Minibinder design against a bacterial molybdenum cofactor carrier

An alanine on one of the target's helices marked the middle of the binding site, where it lay against an isoleucine and a phenylalanine of the starting binder. The target was a bacterial molybdenum cofactor carrier, and the binder was a 66-residue minibinder. All structures and outcomes below were computed, and none was tested at the bench.

Target sequence: MRRIVSGGQTGVDRAALELGRATGIPIGGWCPAGGWAEDLADPPGVRALFPELLETPSSDPGVRSEWNVRDSNATLVLLRPDVDSPGTEATIEAVRRLARAHLVADVGDVATVRTWLDGLPAGVVLNVAGPRESEAPGIHDQAVALLAAVLVAEAEA

Starting binder: SRERVKREFAERMVRVFSDNPIFQEVIRNLVSKMSGEDVEKIKDLPDDITNIELVAAMAKVLKASR

Modelled complex:
């Protein structure tokens, strides 16, 4: 894994960037102009937490999501059943429109995610996306568990 | 035994840090790769750290021993 990229939003995004930084995987990605996230409404927003992130020219989170798909080699979308997440839908639409390598998986599906990641080249830039914490309470910690299983425990094997 | 020390550490970490079965298996897997010396370096981690901090501490010890 060369780099993890994400938009810095609460939930799945935040878990990916936090885990990457804490375990020594390089991180990056795009965030909206102003750095908006639901828990960090005022500029510099998420860039105060993750200076590695760059702002798109737009405050529209959809532009941020598309740019992270565009500027990565593969996109992992982590979901939970019965969650309404427009930002996650935008990422799914972008990966399909841009014909990018992707997996949409349940956040608990370690085996599917592990198998898919093992099929990727060693030097990939991985975009990680999924619901905000407010859209799916508890998703941040679920994403930490899954990503630790597939990015940290597996790599140390 | 050295395996008992590692098992007891893993069981404590699992008990303290997560009800999530996936995260429990992460803890067990990482501890299985550690030596008894690795465990001694981190056995006194405080109970109020986050899941990410725990994973990072174990990964750091494993990398330092290579």
């Amino acid at each position: 894994m060369r780099r993890i990229v994400s938009g810095g939003q609460t939930g799945v995004d935040r878990a990916a960037l936090e885990l990457g930084r804490a375990t020594g995987i390089p991180i990056g990605g795009w965030c909206p102009a102003g750095g908006w996230a639901e828990d960090l409404a005022d500029p510099p927003g998420v860039r105060a937490l993750f200076p590695e992130l760059l702002e798109t020219p737009s405050s529209d989170p959809g532009v941020r999501s598309e740019w992270n798909v565009r500027d990565s080699n593969a996109t992992l979308v982590l979901l939970r059943p019965d969650v309404d997440s427009p930002g996650t839908e935008a990422t799914i639409e972008a990966v399909r429109r841009l014909a990018r390598a992707h997996l949409v998986a349940d956040v608990g599906d370690v085996a599917t995610v592990r198998t898919w990641l093992d099929g990727l080249p060693a030097g990939v830039v991985l975009n990680v996306a999924g619901p905000r914490e407010s859209e799916a309470p508890g998703i941040h910690d679920q994403a930490v568990a899954l990503l630790a299983a597939v990015l940290v425990a597996e790599a140390e094997a | 035994s050295r395996e008992r020390v590692k098992r007891e550490f893993a069981e404590r970490m699992v008990r303290v840090f997560s009800d999530n079965p996936i995260f429990q298996e992460v803890i067990r897997n990482l501890v299985s790769k550690m030596s008894g010396e690795d465990v001694e370096k981190i056995k006194d981690l405080p109970d109020d750290i986050t899941n990410i901090e725990l994973v990072a501490a174990m990964a750091k010890v494993l990398k330092a021993s290579r």

That alanine, target A145, belonged to a largely nonpolar stretch that included V144, A148, A149 and V152. The binder faced the target with its second and fourth helices. Each candidate was made from and compared with the template, meaning the best design up to that point. Substitutions always refer to the binder.

1. F23Y/K33R changed two residues in the second helix. F23 had rested on target A145, while K33 had hydrogen-bonded to the backbone of target A153 and leaned on E156. The pair was predicted to be very harmful. No reliable pose emerged, so the cause was uncertain, although a hydroxyl may have been hard to accommodate beside an alanine methyl group.

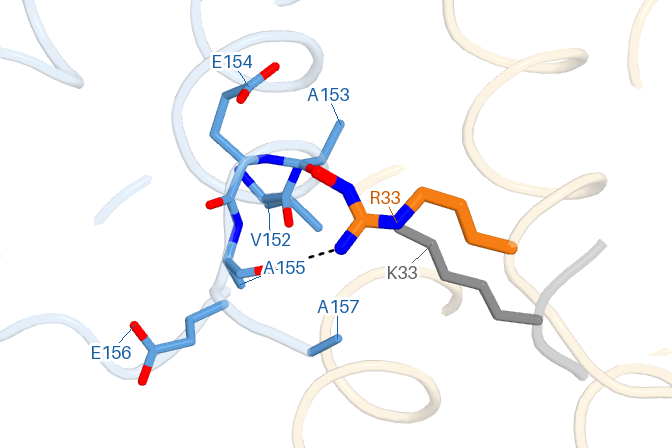
K33R near target A153 and E156, with the old side chain in gray, the new one in orange and target residues in blue. Throughout, dashed lines are the polar contacts of just the one model drawn; the description keeps to bonds found in a majority of the models.

2. F23L/L30R replaced the ring on target A145 and the leucine lying against target A153 and E156. Predicted affinity was far lower, and the binder could not be placed with confidence. Arginine might have been expected to suit the nearby glutamate, but any such attraction apparently failed to offset the changes in nonpolar packing.

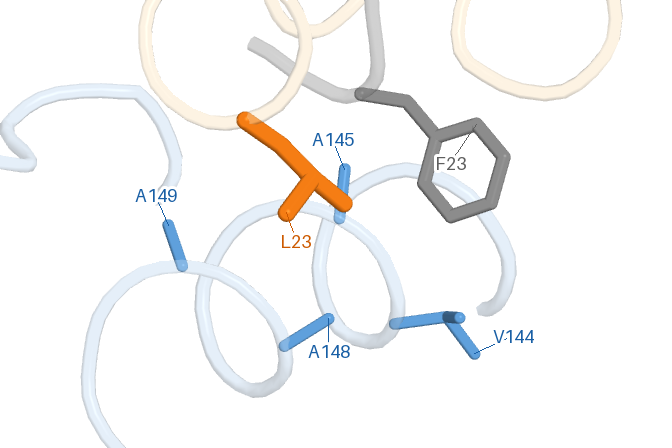
F23L, laid onto the template's pose, with target V144, A145 and A148.

3. K33Y/I52P altered the lysine bonded to target A153 and, in the fourth helix, the isoleucine that touched target E18 and V144. The predicted effect was strongly negative, with no dependable pose. Tyrosine lacked the lysine's charged tip, and proline may have disturbed the helix while offering less side chain to pack.

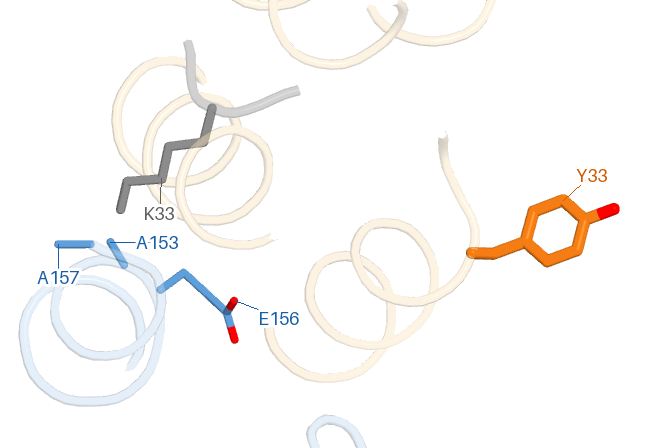
K33Y, laid onto the template's pose, with target A153, E156 and A157.

4. N29W/I52W put tryptophan at an asparagine that only grazed target A153 and at the isoleucine against target E18 and V144. This was predicted to be severely damaging. The binding mode became uncertain, possibly because such large rings could not fit between closely packed helices.

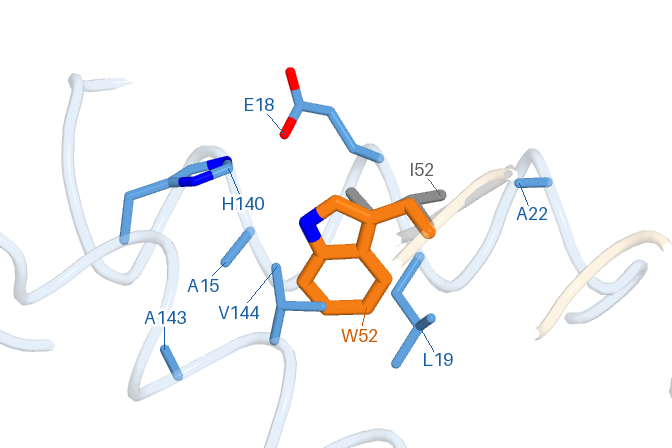
I52W, laid onto the template's pose, with target E18, L19, A22 and V144.

5. F23N/I52V shrank the side chain on target A145 and the one on target E18 and V144. Predicted affinity fell sharply, and no convincing complex formed. Both substitutions removed nonpolar surface, and asparagine added an amide that may have found no partner.

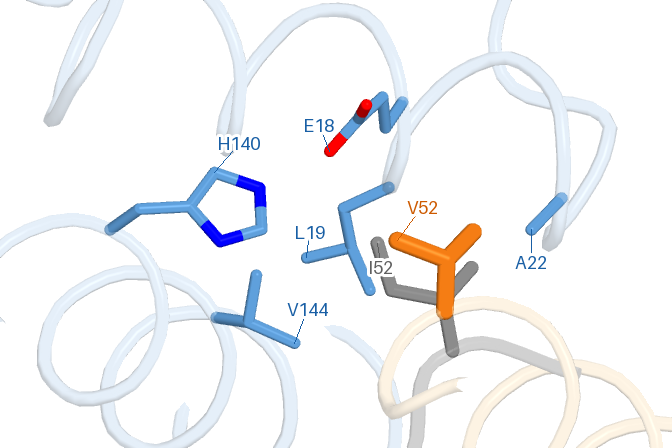
I52V with target E18, L19, A22 and V144.

6. In I22T/V55I, the original isoleucine had spanned target G108, V110 and A145, and the valine had touched target A148 and V152. The candidate was predicted to be harmful. T22 retained only A145, and I55 only A148. The smaller, more polar threonine probably could not bridge from the target helix to the region around the G108 loop.

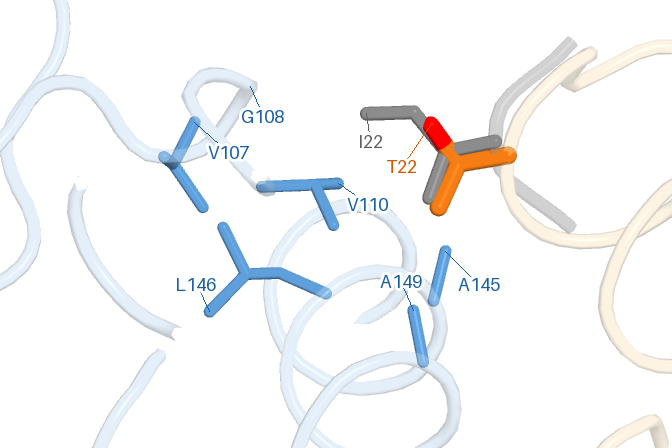
I22T with target G108, V110 and A145.

7. N51P/K63R changed both ends of the fourth helix, where N51 had brushed target V144 and K63 had hydrogen-bonded to the backbone of target T23. The pair was predicted to be advantageous and became the template. P51 packed against target D141, and R63 bonded to the backbone of both target A22 and T23. Binder N29 and A59 settled onto target A153 and T23 respectively, while binder V55 lost its contacts. Proline often stabilizes the start of a helix, and arginine offers more hydrogen-bond donors than lysine, so either could have contributed.

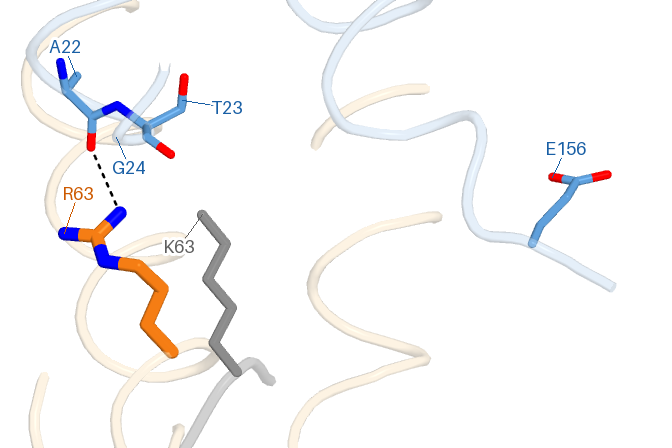
K63R with target A22, T23 and G24.

8. N20V/P51Y replaced a loop asparagine that lightly touched target D141 and A145, along with the proline on D141. The predicted effect was large and negative. V20 hardly reached D141, Y51 lay on target V144, and binder I22 came away from target G108 and V110. Losing the proline, or an asparagine that may have shaped the loop, could have unseated this end of the binder.

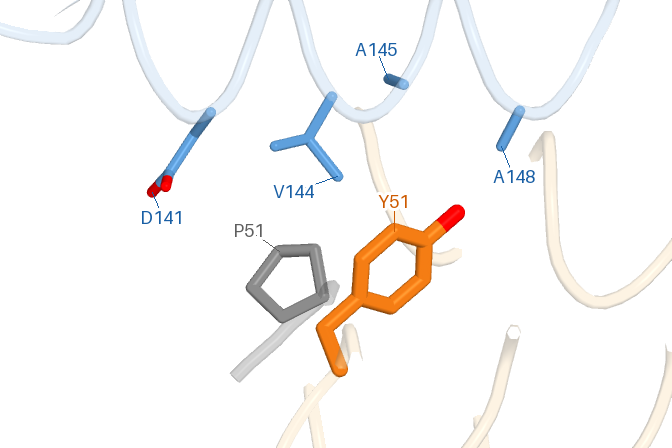
P51Y with target D141, V144 and A145.

9. N29A/L30F changed neighbors in the template: N29 lay on target A153, and L30 on target V152 and A153. Predicted affinity was higher, and the template now carried N29A/L30F as well as N51P/K63R. A29 made no lasting contact, F30 packed on V152, and binder A56 loosened from target A22. The ring may have covered the valine better, and alanine may have steadied the helix, but the gain could not be assigned to either alone.

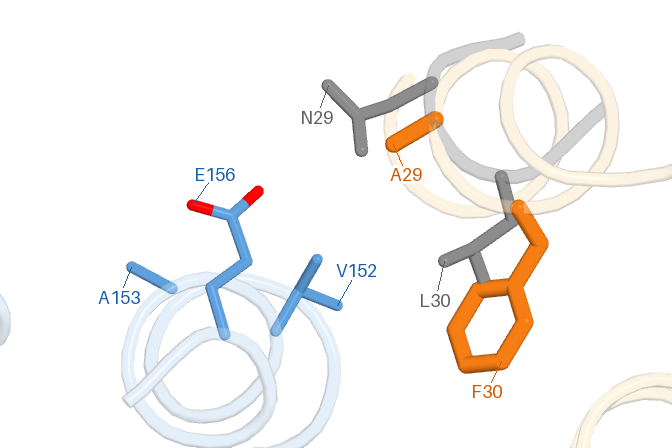
N29A/L30F with target V152, A153 and E156.

10. F23A/V26M removed the ring on target A145 and lengthened the residue on target A148 and A149. It was predicted to be damaging. A23 scarcely met A145, but M26 reached it while keeping A148 and A149. Binder I22 traded target V110 for V107, Q142 and L146, and binder I52 lost target L19. Methionine may have partly filled the space left by the ring, which would explain a milder loss than in the earlier candidates that replaced F23.

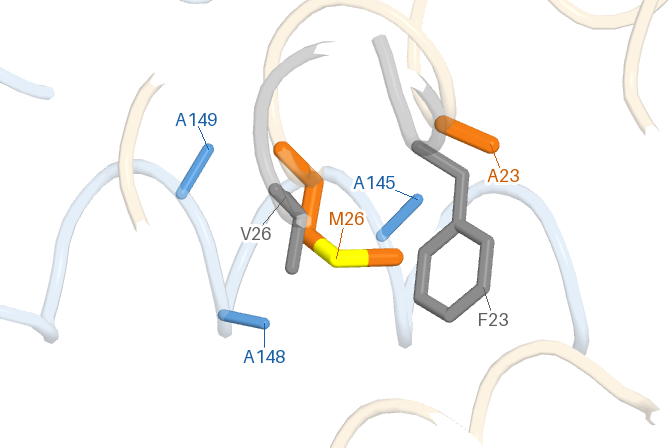
F23A/V26M with target A145, A148 and A149.

11. I52T/R63K altered the isoleucine, which in this template touched target E18, L19 and V144, and the arginine bonded to the backbone of target A22. The combination was predicted to be highly harmful. T52 kept only E18, and K63 found no stable partner. The fourth helix had thus lost nonpolar packing at one end and a hydrogen bond at the other, which likely accounted for the decline.

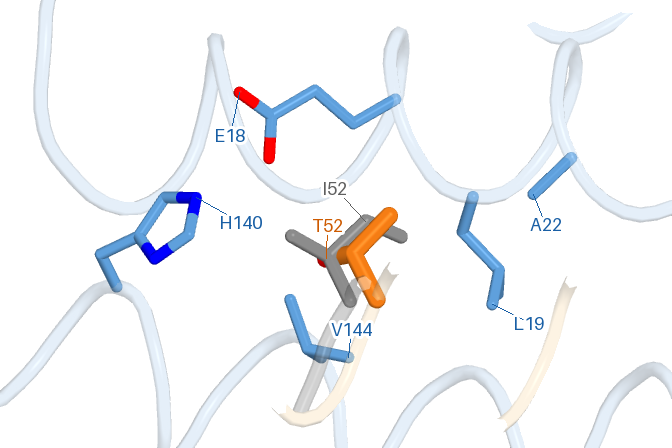
I52T with target E18, L19 and V144.

12. V26A/F30P replaced the valine on target A148 and A149 and the ring on target V152. Predicted affinity was much lower. A26 touched target A145 instead, and P30 stayed on V152. The fourth helix gained some contacts, but binder I22 left target G108 and V110, and binder P51 left target D141. A mid-helix proline probably distorted the second helix, while alanine offered less to pack.

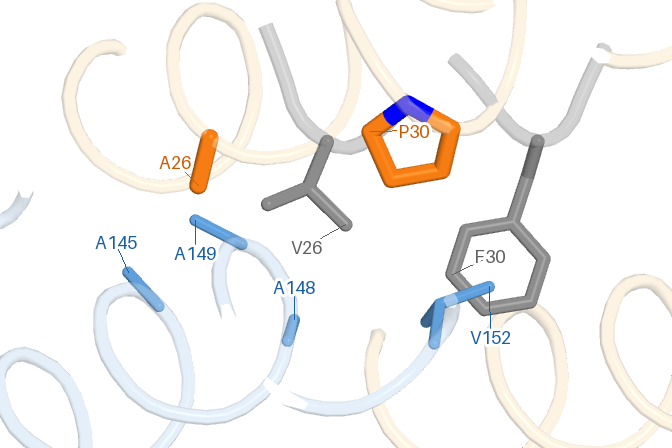
V26A/F30P with target A145, A148, A149 and V152.

13. V26F/F30L moved the aromatic ring back one helical turn, changing the residue on target A148 and A149 and the one on target V152. The predicted effect was heavily negative. F26 lay on A148 and V152, and L30 had no consistent contact, although binder R66 formed a salt bridge with target E156. Leucine had reached the target in earlier templates, so the bulky F26 may have held it away.

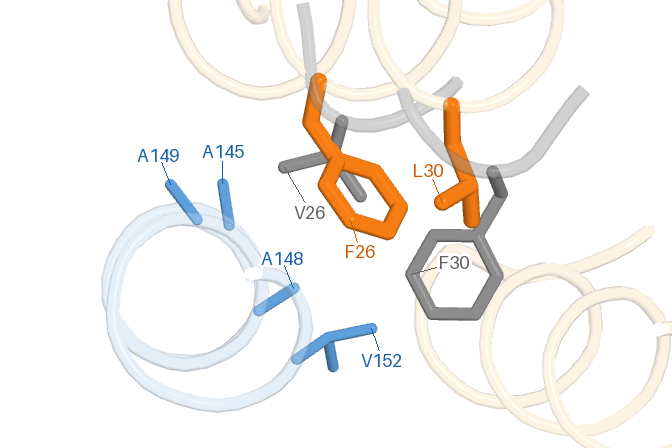
V26F/F30L with target A148, A149 and V152.

14. F23H/A56S introduced polar groups at the ring on target A145 and at an alanine just within reach of target A22. This was predicted to be very damaging. H23 made no sustained contact, S56 stayed marginal, and binder I52 lost target L19. Histidine was probably too polar to replace phenylalanine over a methyl group, despite being aromatic.

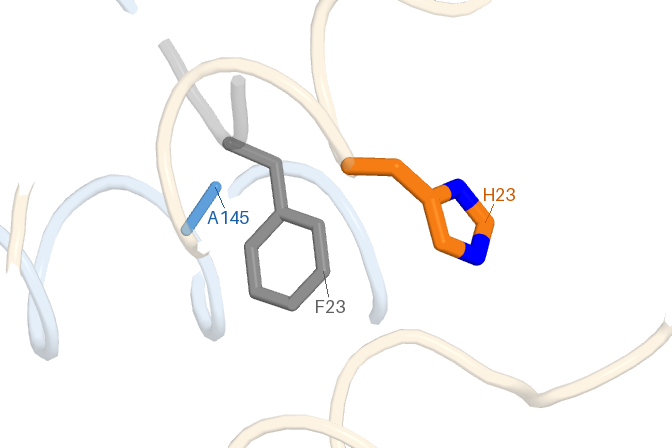
F23H with target A145.

15. F30Y/P51D added a hydroxyl to the ring on target V152 and replaced the proline, by now against both target D141 and V144. Predicted affinity dropped steeply. Y30 still packed on V152 and D51 on V144, but the aspartate sat close to the like-charged D141, and binder R63 lost its hydrogen bond. Charge repulsion may have added to the cost of losing the proline.

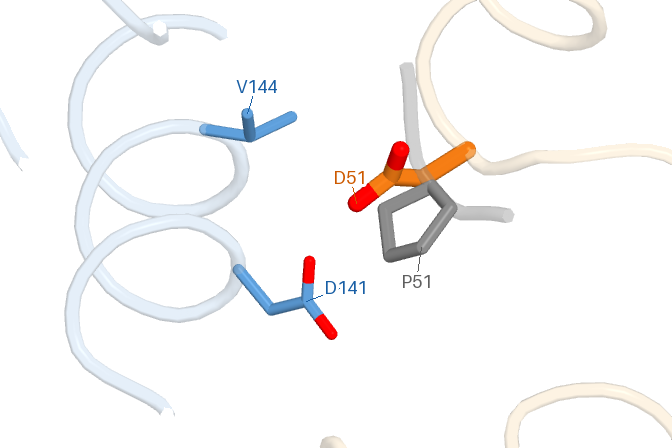
P51D with target D141 and V144.

16. P51K/A56E placed charges at the proline on target D141 and V144 and at the alanine grazing target A22. The pair was predicted to be strongly harmful. K51 formed a salt bridge with D141 and E56 packed on A22, but the binder shifted and its R63 lost the bond to A22. The salt bridge evidently did not compensate for giving up the proline, crowding position 56, or both.

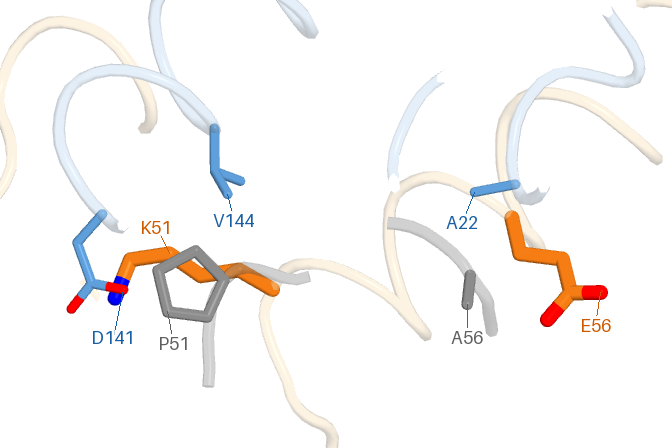
P51K/A56E with target A22, D141 and V144.

17. F23Y/I52M made modest chemical changes to the ring on target A145 and the isoleucine on target E18, L19 and V144. The predicted effect was severely negative, and no trustworthy pose remained. The hydroxyl may again have been unwelcome, and flexible methionine may have fitted less well than branched isoleucine.

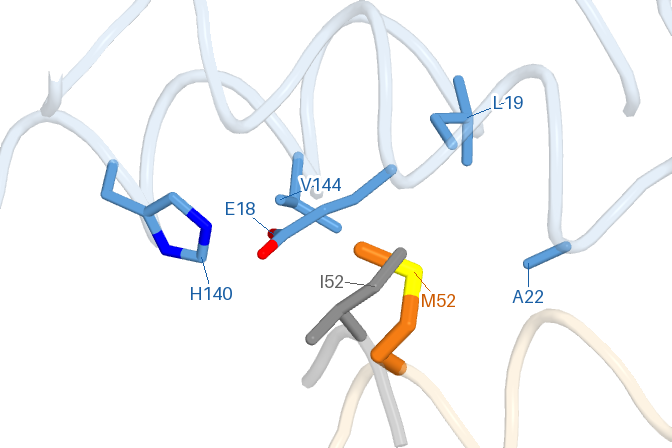
I52M with target E18, L19 and V144.

18. F30R/I52E put charged residues in place of the ring on target V152 and the isoleucine on target E18, L19 and V144. It was predicted to be extremely damaging and gave no credible placement. Burying charges on nonpolar patches was probably costly, and target E18 could have repelled the new glutamate.

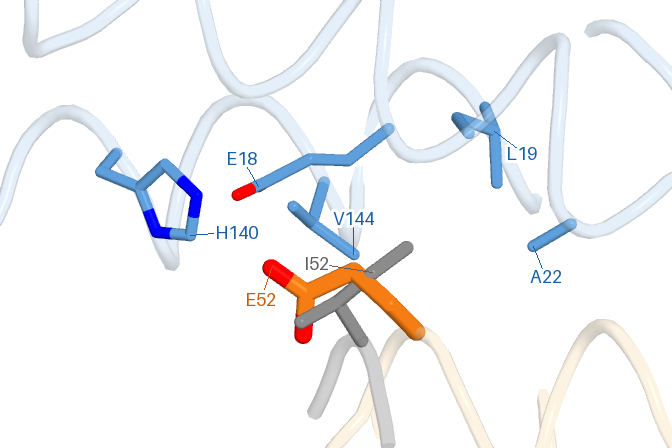
I52E with target E18, L19 and V144.

19. V26I/I52V added a carbon to the residue on target A148 and A149 and took one from the residue on target E18, L19 and V144. Predicted affinity was far lower, with no well-defined pose. There were no contacts to explain the loss, but its size suggested that at least one position needed a close match in shape.

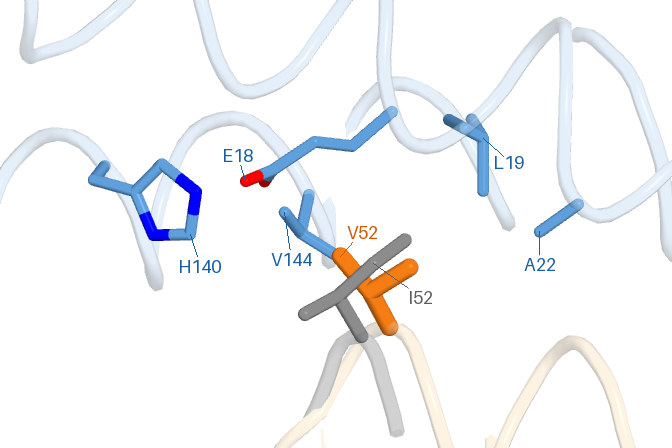
I52V with target E18, L19, A22 and V144.

The best design overall was candidate 9, which carried N29A/L30F/N51P/K63R. It was predicted to bind far better than the starting design, and its interface was modelled with confidence.

Final binder: SRERVKREFAERMVRVFSDNPIFQEVIRAFVSKMSGEDVEKIKDLPDDITPIELVAAMAKVLRASR

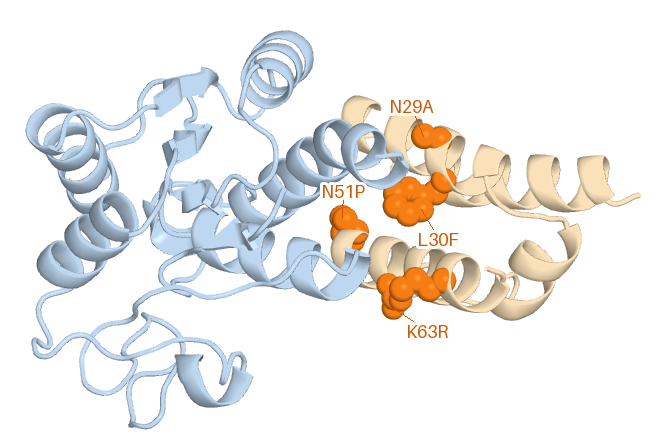
The whole final complex, with the target in pale blue, the binder in pale orange and side chains that differ from the start as orange spheres.

Against this target, the predictions favored closely fitted nonpolar side chains. In the binder's second helix, these were isoleucine at 22 across target G108, V110 and A145, phenylalanine at 23 over A145, compact valine at 26 on A148 and A149, and phenylalanine at 30 on V152. In the fourth helix, they favored proline at 51 against target D141 and V144, and isoleucine at 52 against E18, L19 and V144. Further along, A59 rested on target T23, and arginine at 63 supplied a hydrogen bond to the backbone of target A22.

The predictions disfavored polar or charged groups at the packing positions, proline in the middle of a helix, extra bulk at 26, and either charge in place of P51. Every candidate that replaced F23 or I52 fared worse, even when the change was conservative. Because substitutions always came in pairs, these preferences for individual positions remained inferences.